Side-chain edits in a minibinder designed against an alphaproteobacterial endonuclease

The binder covered a surface of the endonuclease built around a strand running from W55 to H59. Beyond the end of this strand lay the acidic D60, D61 and E64, followed by the basic R68 and R71. The site also took in the hydrophobic L94 and L98, the acidic E30, E86, D87 and D97, and F3 and R7 near the amino terminus.

Target sequence: MFFFVGRYFTYMLASACNGTLYVGVTNDLERRVWEHRNGYIKGFTSRYGVCRLVWFEVHDDISETILREKRIKRWRRDWKKALIEEDNPHWADLYPDLVPGESAAPERLSARRPSQG

Starting binder sequence: SRAEERRRWRARLEEAAKPVRTRRELREAIARVFAEIRAEGRSTEGLGTSRLYIRLLKRVPDDAAQ

Structure prediction before any mutation:
Amino acid sequence: MFFFVGRYFTYMLASACNGTLYVGVTNDLERRVWEHRNGYIKGFTSRYGVCRLVWFEVHDDISETILREKRIKRWRRDWKKALIEEDNPHWADLYPDLVPGESAAPERLSARRPSQG
Amino acid sequence: SRAEERRRWRARLEEAAKPVRTRRELREAIARVFAEIRAEGRSTEGLGTSRLYIRLLKRVPDDAAQ
Repeated sequence: MFFFVGRYFTYMLASACNGTLYVGVTNDLERRVWEHRNGYIKGFTSRYGVCRLVWFEVHDDISETILREKRIKRWRRDWKKALIEEDNPHWADLYPDLVPGESAAPERLSARRPSQG
Repeated sequence: SRAEERRRWRARLEEAAKPVRTRRELREAIARVFAEIRAEGRSTEGLGTSRLYIRLLKRVPDDAAQ
């Protein structure tokens, strides 16, 4: 396939501005966040509505991505907040910016499963 | 310093992204810059963060939606 360039993401979801945080890793950020938002991933995020994408970072190496996730998970909350707020001071939902043609007010979030493209 | 190195590498990403027309080309441009960083023995940590990555995506014509 054409992805010999590894594309990995460490990311954070929030329940709201200054809300509960979840840290994860994926090789398909759009699809993974869509799955969280639509409740296809059972557990913490679906139970507490932790689905707003507030921060992420792209990497080309899976070991580096996992190490980043592990470090961030151990950080105190104020360090996680500082990391988010460096690029996203208002904790805006970044998901619409990843989906082609979507507006900042995505009223139809559950209407379509992300395709491979 | 690490902050200065990050600024330099982020500038390289911006430069490499200028000619891209598609998301595939953006991915490839990012990969080329990451390869340069690794050739210098450095990590890509902190480079492709939310703001920068989204800015680069928004410069690409929307070939997935159009």

The 66-residue binder met this surface mainly with its second and third helices and the loop between them. All structures and effects reported here came from computational prediction, and none was measured. Each mutant was built on the best design so far and compared with it. Edited positions always belong to the binder.

The first mutant was R38N. In the second helix, binder R38 formed salt bridges with target D60 and E64. In the model, the edit appeared to leave binding about the same, and it was not kept. The short, neutral asparagine only grazed D60, suggesting that these salt bridges could be given up at little net cost in the starting design.

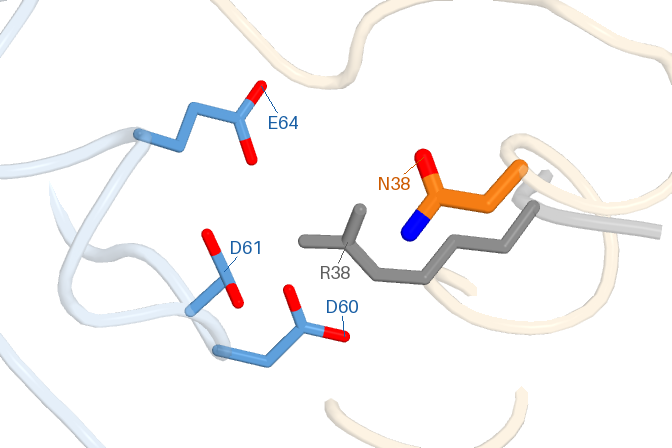
R38N beside target D60, D61 and E64, with the old side chain in gray, the new one in orange and target residues in blue. Only one of the repeated predictions is pictured each time, with dashes for its possible hydrogen bonds; some don't hold up in repeat predictions, and the text doesn't count them.

R38Q/D62E replaced the same arginine along with D62, a loop residue in marginal contact with target P100 and G101. For predicted binding, the pair was detrimental. Q38 only brushed D60 and E64, and E62 remained peripheral. Binder F34 lost contact with target V58, and binder G46 lost its backbone hydrogen bond to target E57. Since R38N had been tolerated, the missing salt bridges alone seemed an insufficient explanation.

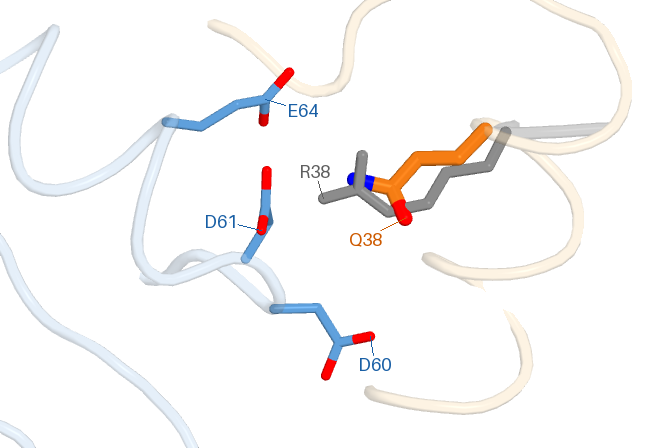
R38Q with target D60, D61 and E64.

R38D/L57E put acids in place of R38 and of L57, which rested against target L98 from the third helix. Scored against the best design so far, its predicted binding was far worse. The model could not place the binder reliably. An aspartate facing D60 and E64 could be repelled, and a glutamate would be a poor partner for a leucine, but the two effects were not separated.

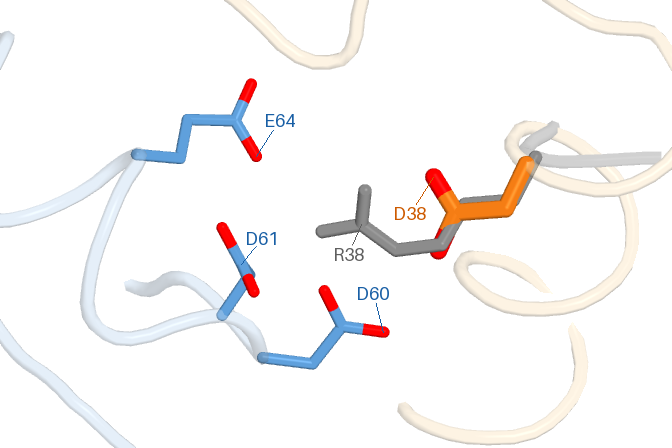
R38D, laid onto the earlier design's pose, with target D60, D61 and E64.

R38N/Y53Q combined the earlier asparagine with an edit in the third helix, where Y53 lay against target F9, F56, V58 and L98 and hydrogen-bonded to target R7. With both edits applied, binding was expected to be greatly reduced. No dependable bound arrangement emerged. Because R38N alone was neutral, Y53Q was the likely cause, presumably because glutamine could not cover this hydrophobic patch as an aromatic ring did.

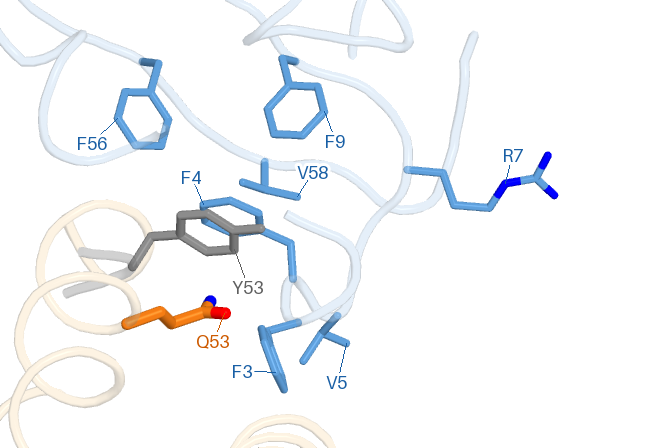
Y53Q with target F3, F4, V5, R7, F9, F56 and V58.

R27K/L47M changed R27, which lay against the like-charged target R7 from the second helix, and L47, a loop residue that skimmed target E57. The computed effect was to reduce binding. K27 gained a salt bridge with target E30 but kept a positive charge beside R7, and M47 had no consistent partner. Binder F34, E45 and G46 also lost contacts with target V58, R68 and E57, respectively, which may have outweighed the new bridge.

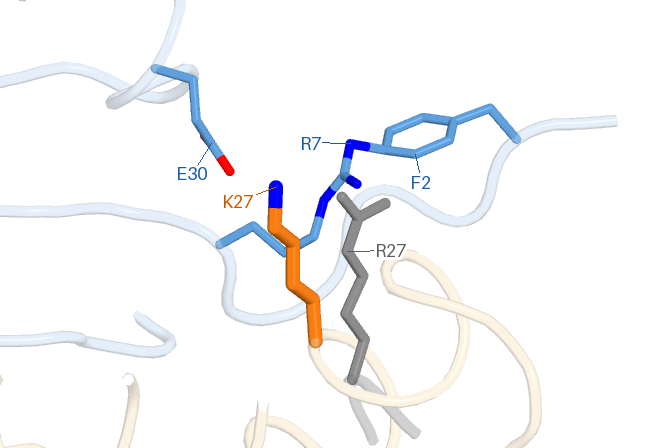
R27K with target F2, R7 and E30.

R27D/A31S altered R27 again, together with A31, which touched target V5 one helical turn later. This mutant was predicted to engage the target more strongly, and it became the best design so far. D27 formed a salt bridge with target R7, while S31 made only slight contact with D60. Binder E28 now reached target V5, although F34, T49 and S50 each gave up some contact with the target strand. Turning a repulsion into an attraction was the most plausible source of the gain, though neither edit was tested alone.

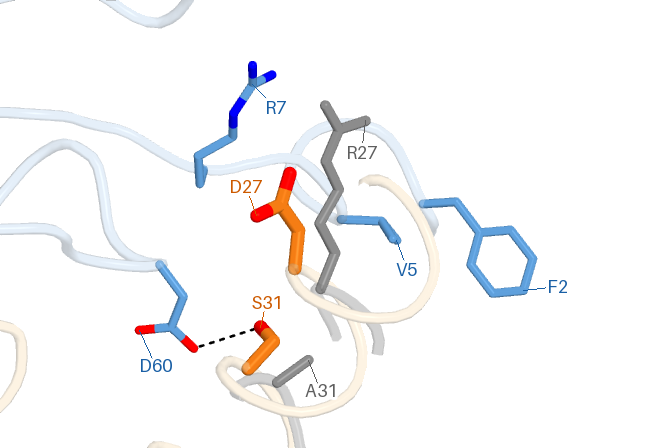
R27D/A31S with target F2, V5, R7 and D60.

R23K/I54Q involved both helices. Binder R23, though close to target R7, formed a salt bridge with E30, hydrogen-bonded to the backbone of L98 and touched P100. Binder I54 sat against target F56, L94 and D97. The modeled pair appeared to impair binding severely. K23 retained only the E30 bridge, Q54 touched only D97, and binder E45 and K58 lost salt bridges to target R68 and D97. Lysine probably could not match the multiple hydrogen bonds of arginine, and the polar glutamine was ill suited to F56 and L94.

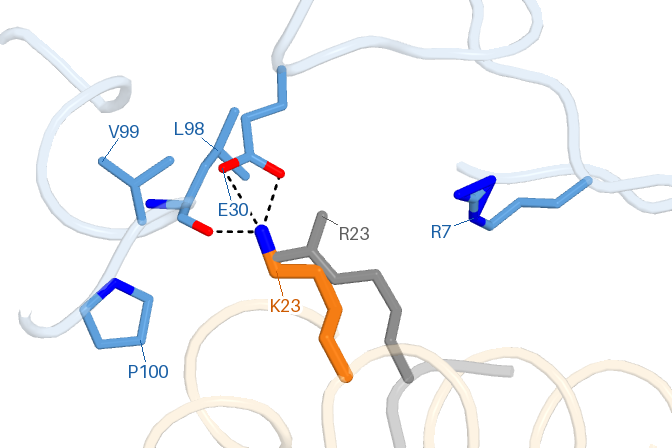
R23K with target R7, E30, L98, V99 and P100.

S31R/G48H enlarged two small residues: S31, at the fringe of target D60, and the loop residue G48, whose backbone hydrogen-bonded to that of target V58. As far as predicted binding went, the combination was highly detrimental. H48 kept the backbone bond and added contact with V58, while R31 merely grazed target F4. Binder R23 lost its bond to target L98, and binder E28 left target V5. The added bulk at either site may have disturbed the seating of the second helix.

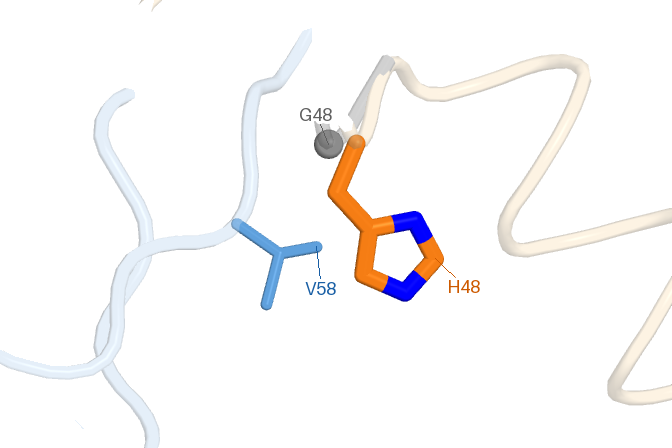
G48H with target V58.

Y53K changed only the tyrosine lying over target F9, F56, V58 and L98. Its computed binding was judged far worse than that of the best design so far. As with glutamine here, the model found no reliable placement. Both results suggested that this hydrophobic patch needed a broad ring, which a flexible chain with a polar or charged tip could not replace.

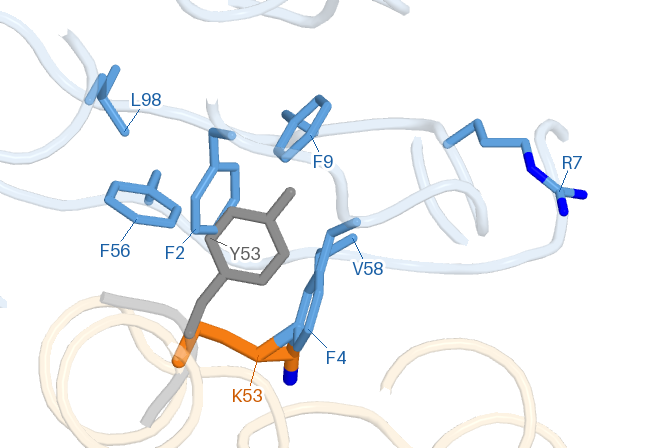
Y53K with target F2, F4, R7, F9, F56, V58 and L98.

F34N removed a ring in the second helix that leaned on target H59 and D60. With this edit, predicted binding was reduced. N34 hydrogen-bonded to D60 but no longer reached H59, and binder R6 picked up a salt bridge with target E86. The new polar contacts apparently did not repay the lost aromatic surface.

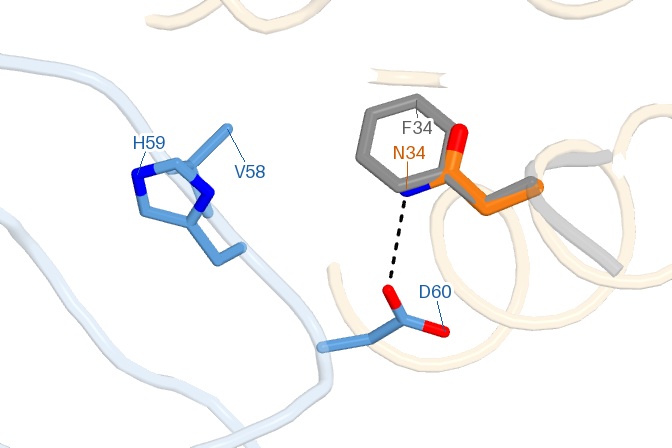
F34N with target V58, H59 and D60.

A35L/E45L introduced leucines at A35, which scarcely reached target D60 from the second helix, and at the loop residue E45, which formed salt bridges with target R68 and R71. In the prediction, this weakened binding. L35 remained marginal, while L45 still lay against R68 but could form neither bridge. The loss of an acid opposite the arginines was the likelier cause.

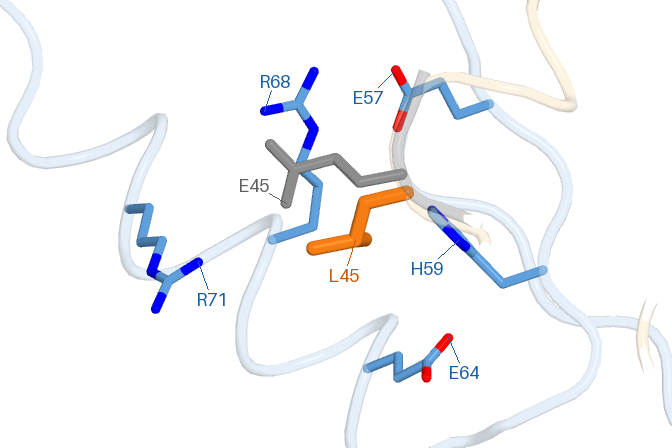
E45L with target E57, H59, E64, R68 and R71.

R51Q/I54V shortened two residues of the third helix: R51, which lay against target D87, and I54, which met F56, L94 and D97. The mutant was predicted to engage the target less strongly than the best design so far. Q51 still touched D87, whereas V54 fell short of L94. Poorer hydrophobic filling may have been responsible, as may the removal of a positive charge near D87.

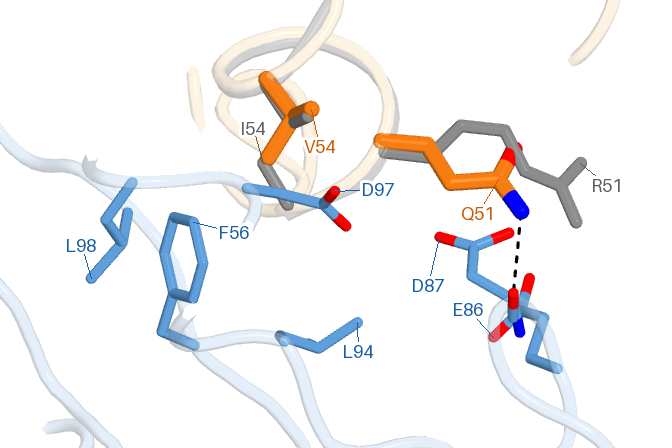
R51Q/I54V with target F56, E86, D87, L94, D97 and L98.

L57F placed a ring where leucine had rested on target L98. As modeled, it appeared to impair binding. F57 still met L98, but the binder shifted on the target. Binder S50 regained a hydrogen bond to the backbone of target F56, while binder R23 lost its bond to that of L98. The larger, stiffer side chain seemed to fit only by displacing the binder.

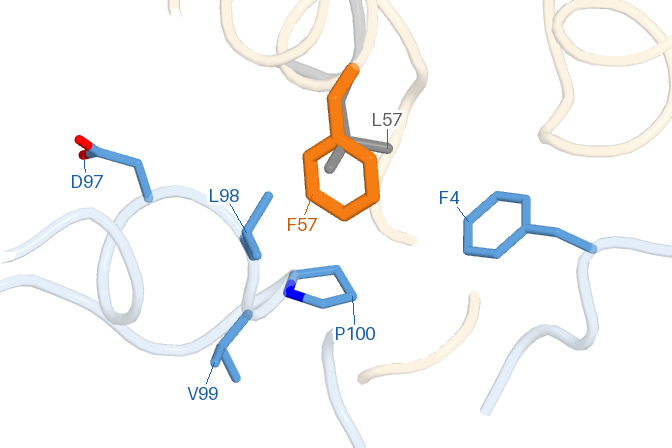
L57F with target F4, D97, L98, V99 and P100.

W9Q/R38K changed W9, in the first helix and without lasting target contact, and R38, which in this design bridged only to target D60. For predicted binding, the pair was beneficial, and it was carried forward. K38 formed salt bridges with both D60 and E64, although binder E45 lost its bridges to target R68 and R71. Q9 stayed out of the interface. Lysine may have fitted better between the two acids, but an indirect effect of W9Q could not be excluded.

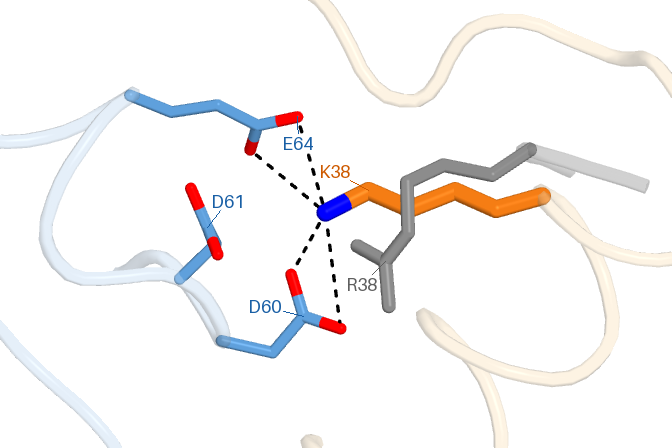
R38K with target D60, D61 and E64.

G48A added a methyl group to the loop residue whose backbone paired with target V58. Compared with the best design so far, its computed binding was better, and the edit was kept. A48 preserved the backbone bond and added side-chain contact with V58. Binder E45 recovered its bridge to target R68 and binder R6 paired with target E86, while binder Y53 lost contact with F9 and L98, and binder S31 lost a bond to the backbone of target G6. Alanine probably filled a small space and stiffened the loop. Histidine had also reached V58, but was much larger and had been accompanied by S31R.

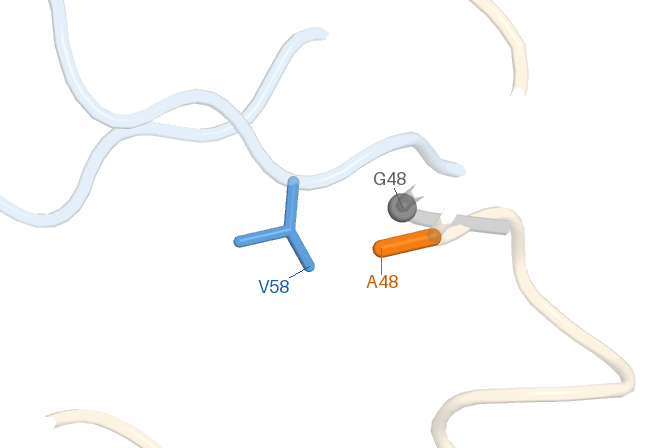
G48A with target V58.

R23M/R24H replaced adjacent arginines in the second helix. R23 held target E30 and the backbone of L98, whereas R24 had no regular partner. With these edits, binding was expected to be sharply reduced. The binder adopted a different pose, in which neither new residue kept hold of the target. Together with the K23 mutant, this suggested that R23 helped to orient the binder, although neither mutant changed it alone.

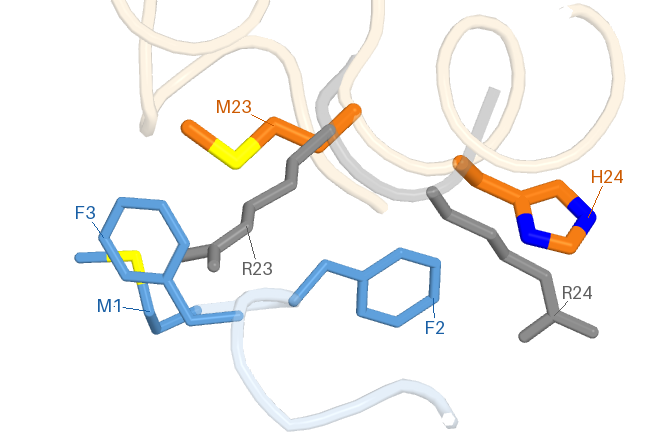
R23M/R24H, with the old binder laid onto the new pose, and target M1, F2 and F3.

K38R/A48G restored the starting residues at K38, which bridged to target D60 and E64, and at A48, which lay against V58. The computed effect was a large drop in binding. R38 still formed both bridges, but G48 kept only its backbone bond. Binder R6, E45 and G46 lost contacts with target E86, R68 and E57, respectively, although S31 and Y53 recovered theirs with G6 and F9. The result agreed with the isolated benefit of A48, while leaving the share of K38 uncertain.

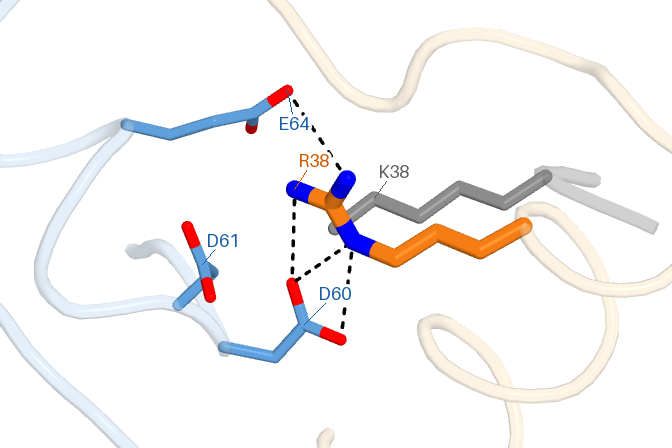
K38R with target D60, D61 and E64.

F34Y/I54F enlarged F34, now resting on target D60, and I54, set against F56, L94 and D97. This mutant was predicted to engage the target far less strongly than the best design so far. Y34 reached H59 and hydrogen-bonded to the backbone of V58, and F54 extended to L98. However, binder L57 lost contact with L98, and binder K58 parted from D97. The ring at position 54 may have pushed the end of the third helix away, although Y34 could also have contributed.

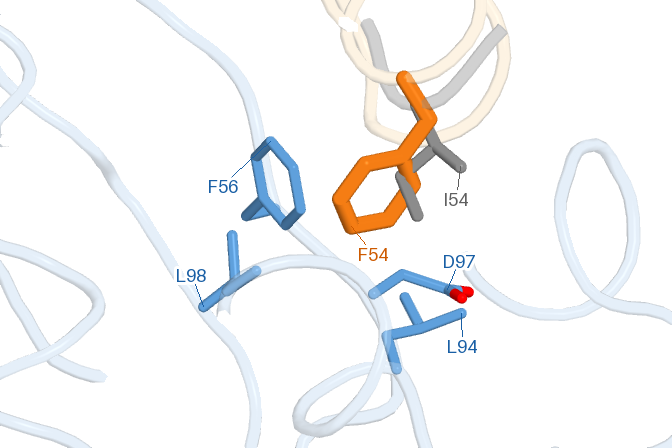
I54F with target F56, L94, D97 and L98.

E45R/G46K put basic residues into the loop, where E45 paired with target R68 and R71 and the backbone of G46 hydrogen-bonded to target E57. In the model, the edits appeared to impair binding greatly. No trustworthy complex was obtained. Positive charges near the target arginines were probably repelled, and lysine may also have disfavored a loop shape available to glycine.

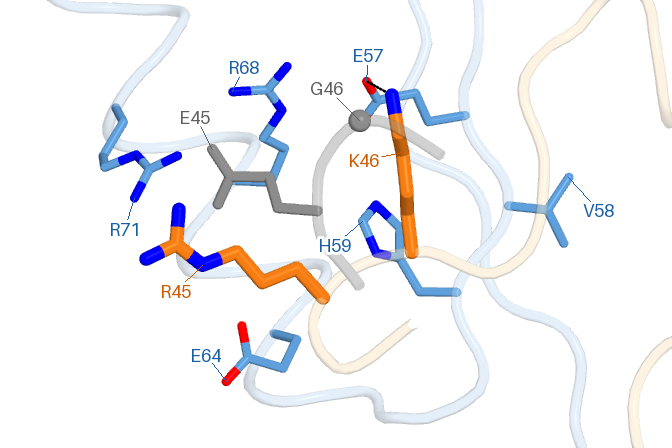
E45R/G46K with target E57, V58, H59, E64, R68 and R71.

The best design overall carried W9Q/R27D/A31S/R38K/G48A. Its predicted binding was far better than that of the starting binder, and its interface was modeled with confidence.

Final binder sequence: SRAEERRRQRARLEEAAKPVRTRRELDEAISRVFAEIKAEGRSTEGLATSRLYIRLLKRVPDDAAQ

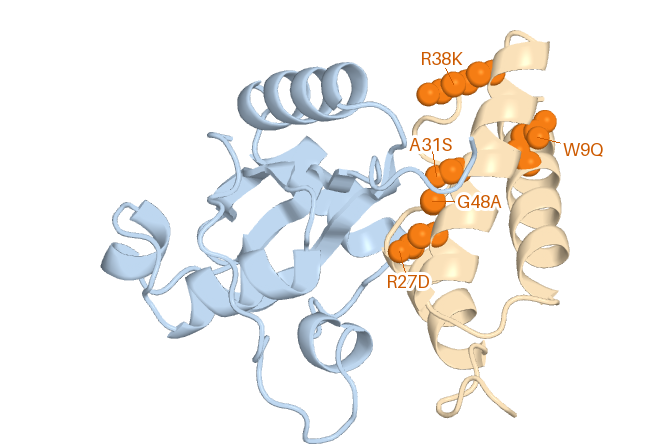
The final complex, with the target in pale blue, the binder in pale orange and side chains that differ from the start as orange spheres.

Taken together, the predictions favored a binder that followed the target strand with backbone hydrogen bonds from G46, A48 and S50, with a small alanine against target V58. They favored closely fitted hydrophobic side chains alongside: the Y53 ring over target F56 and V58, I54 against F56 and L94, L57 against L98, and F34 beside D60. Around this core, they favored complementary charges, with acids at binder positions 27 and 45 facing target R7 and R68/R71, arginine at 23 for E30 and the L98 backbone, and lysine at 38 for D60 and E64. Binder R6, R51 and K58 lay by target E86, D87 and D97, but their individual worth was not established.

The predictions disfavored polar replacements for the hydrophobic residues, like charges facing one another, and extra bulk at positions 54 and 57, even where a larger side chain added contacts of its own. Much of this evidence came from paired edits, and the clearest single-position preferences were for F34, A48, Y53 and L57.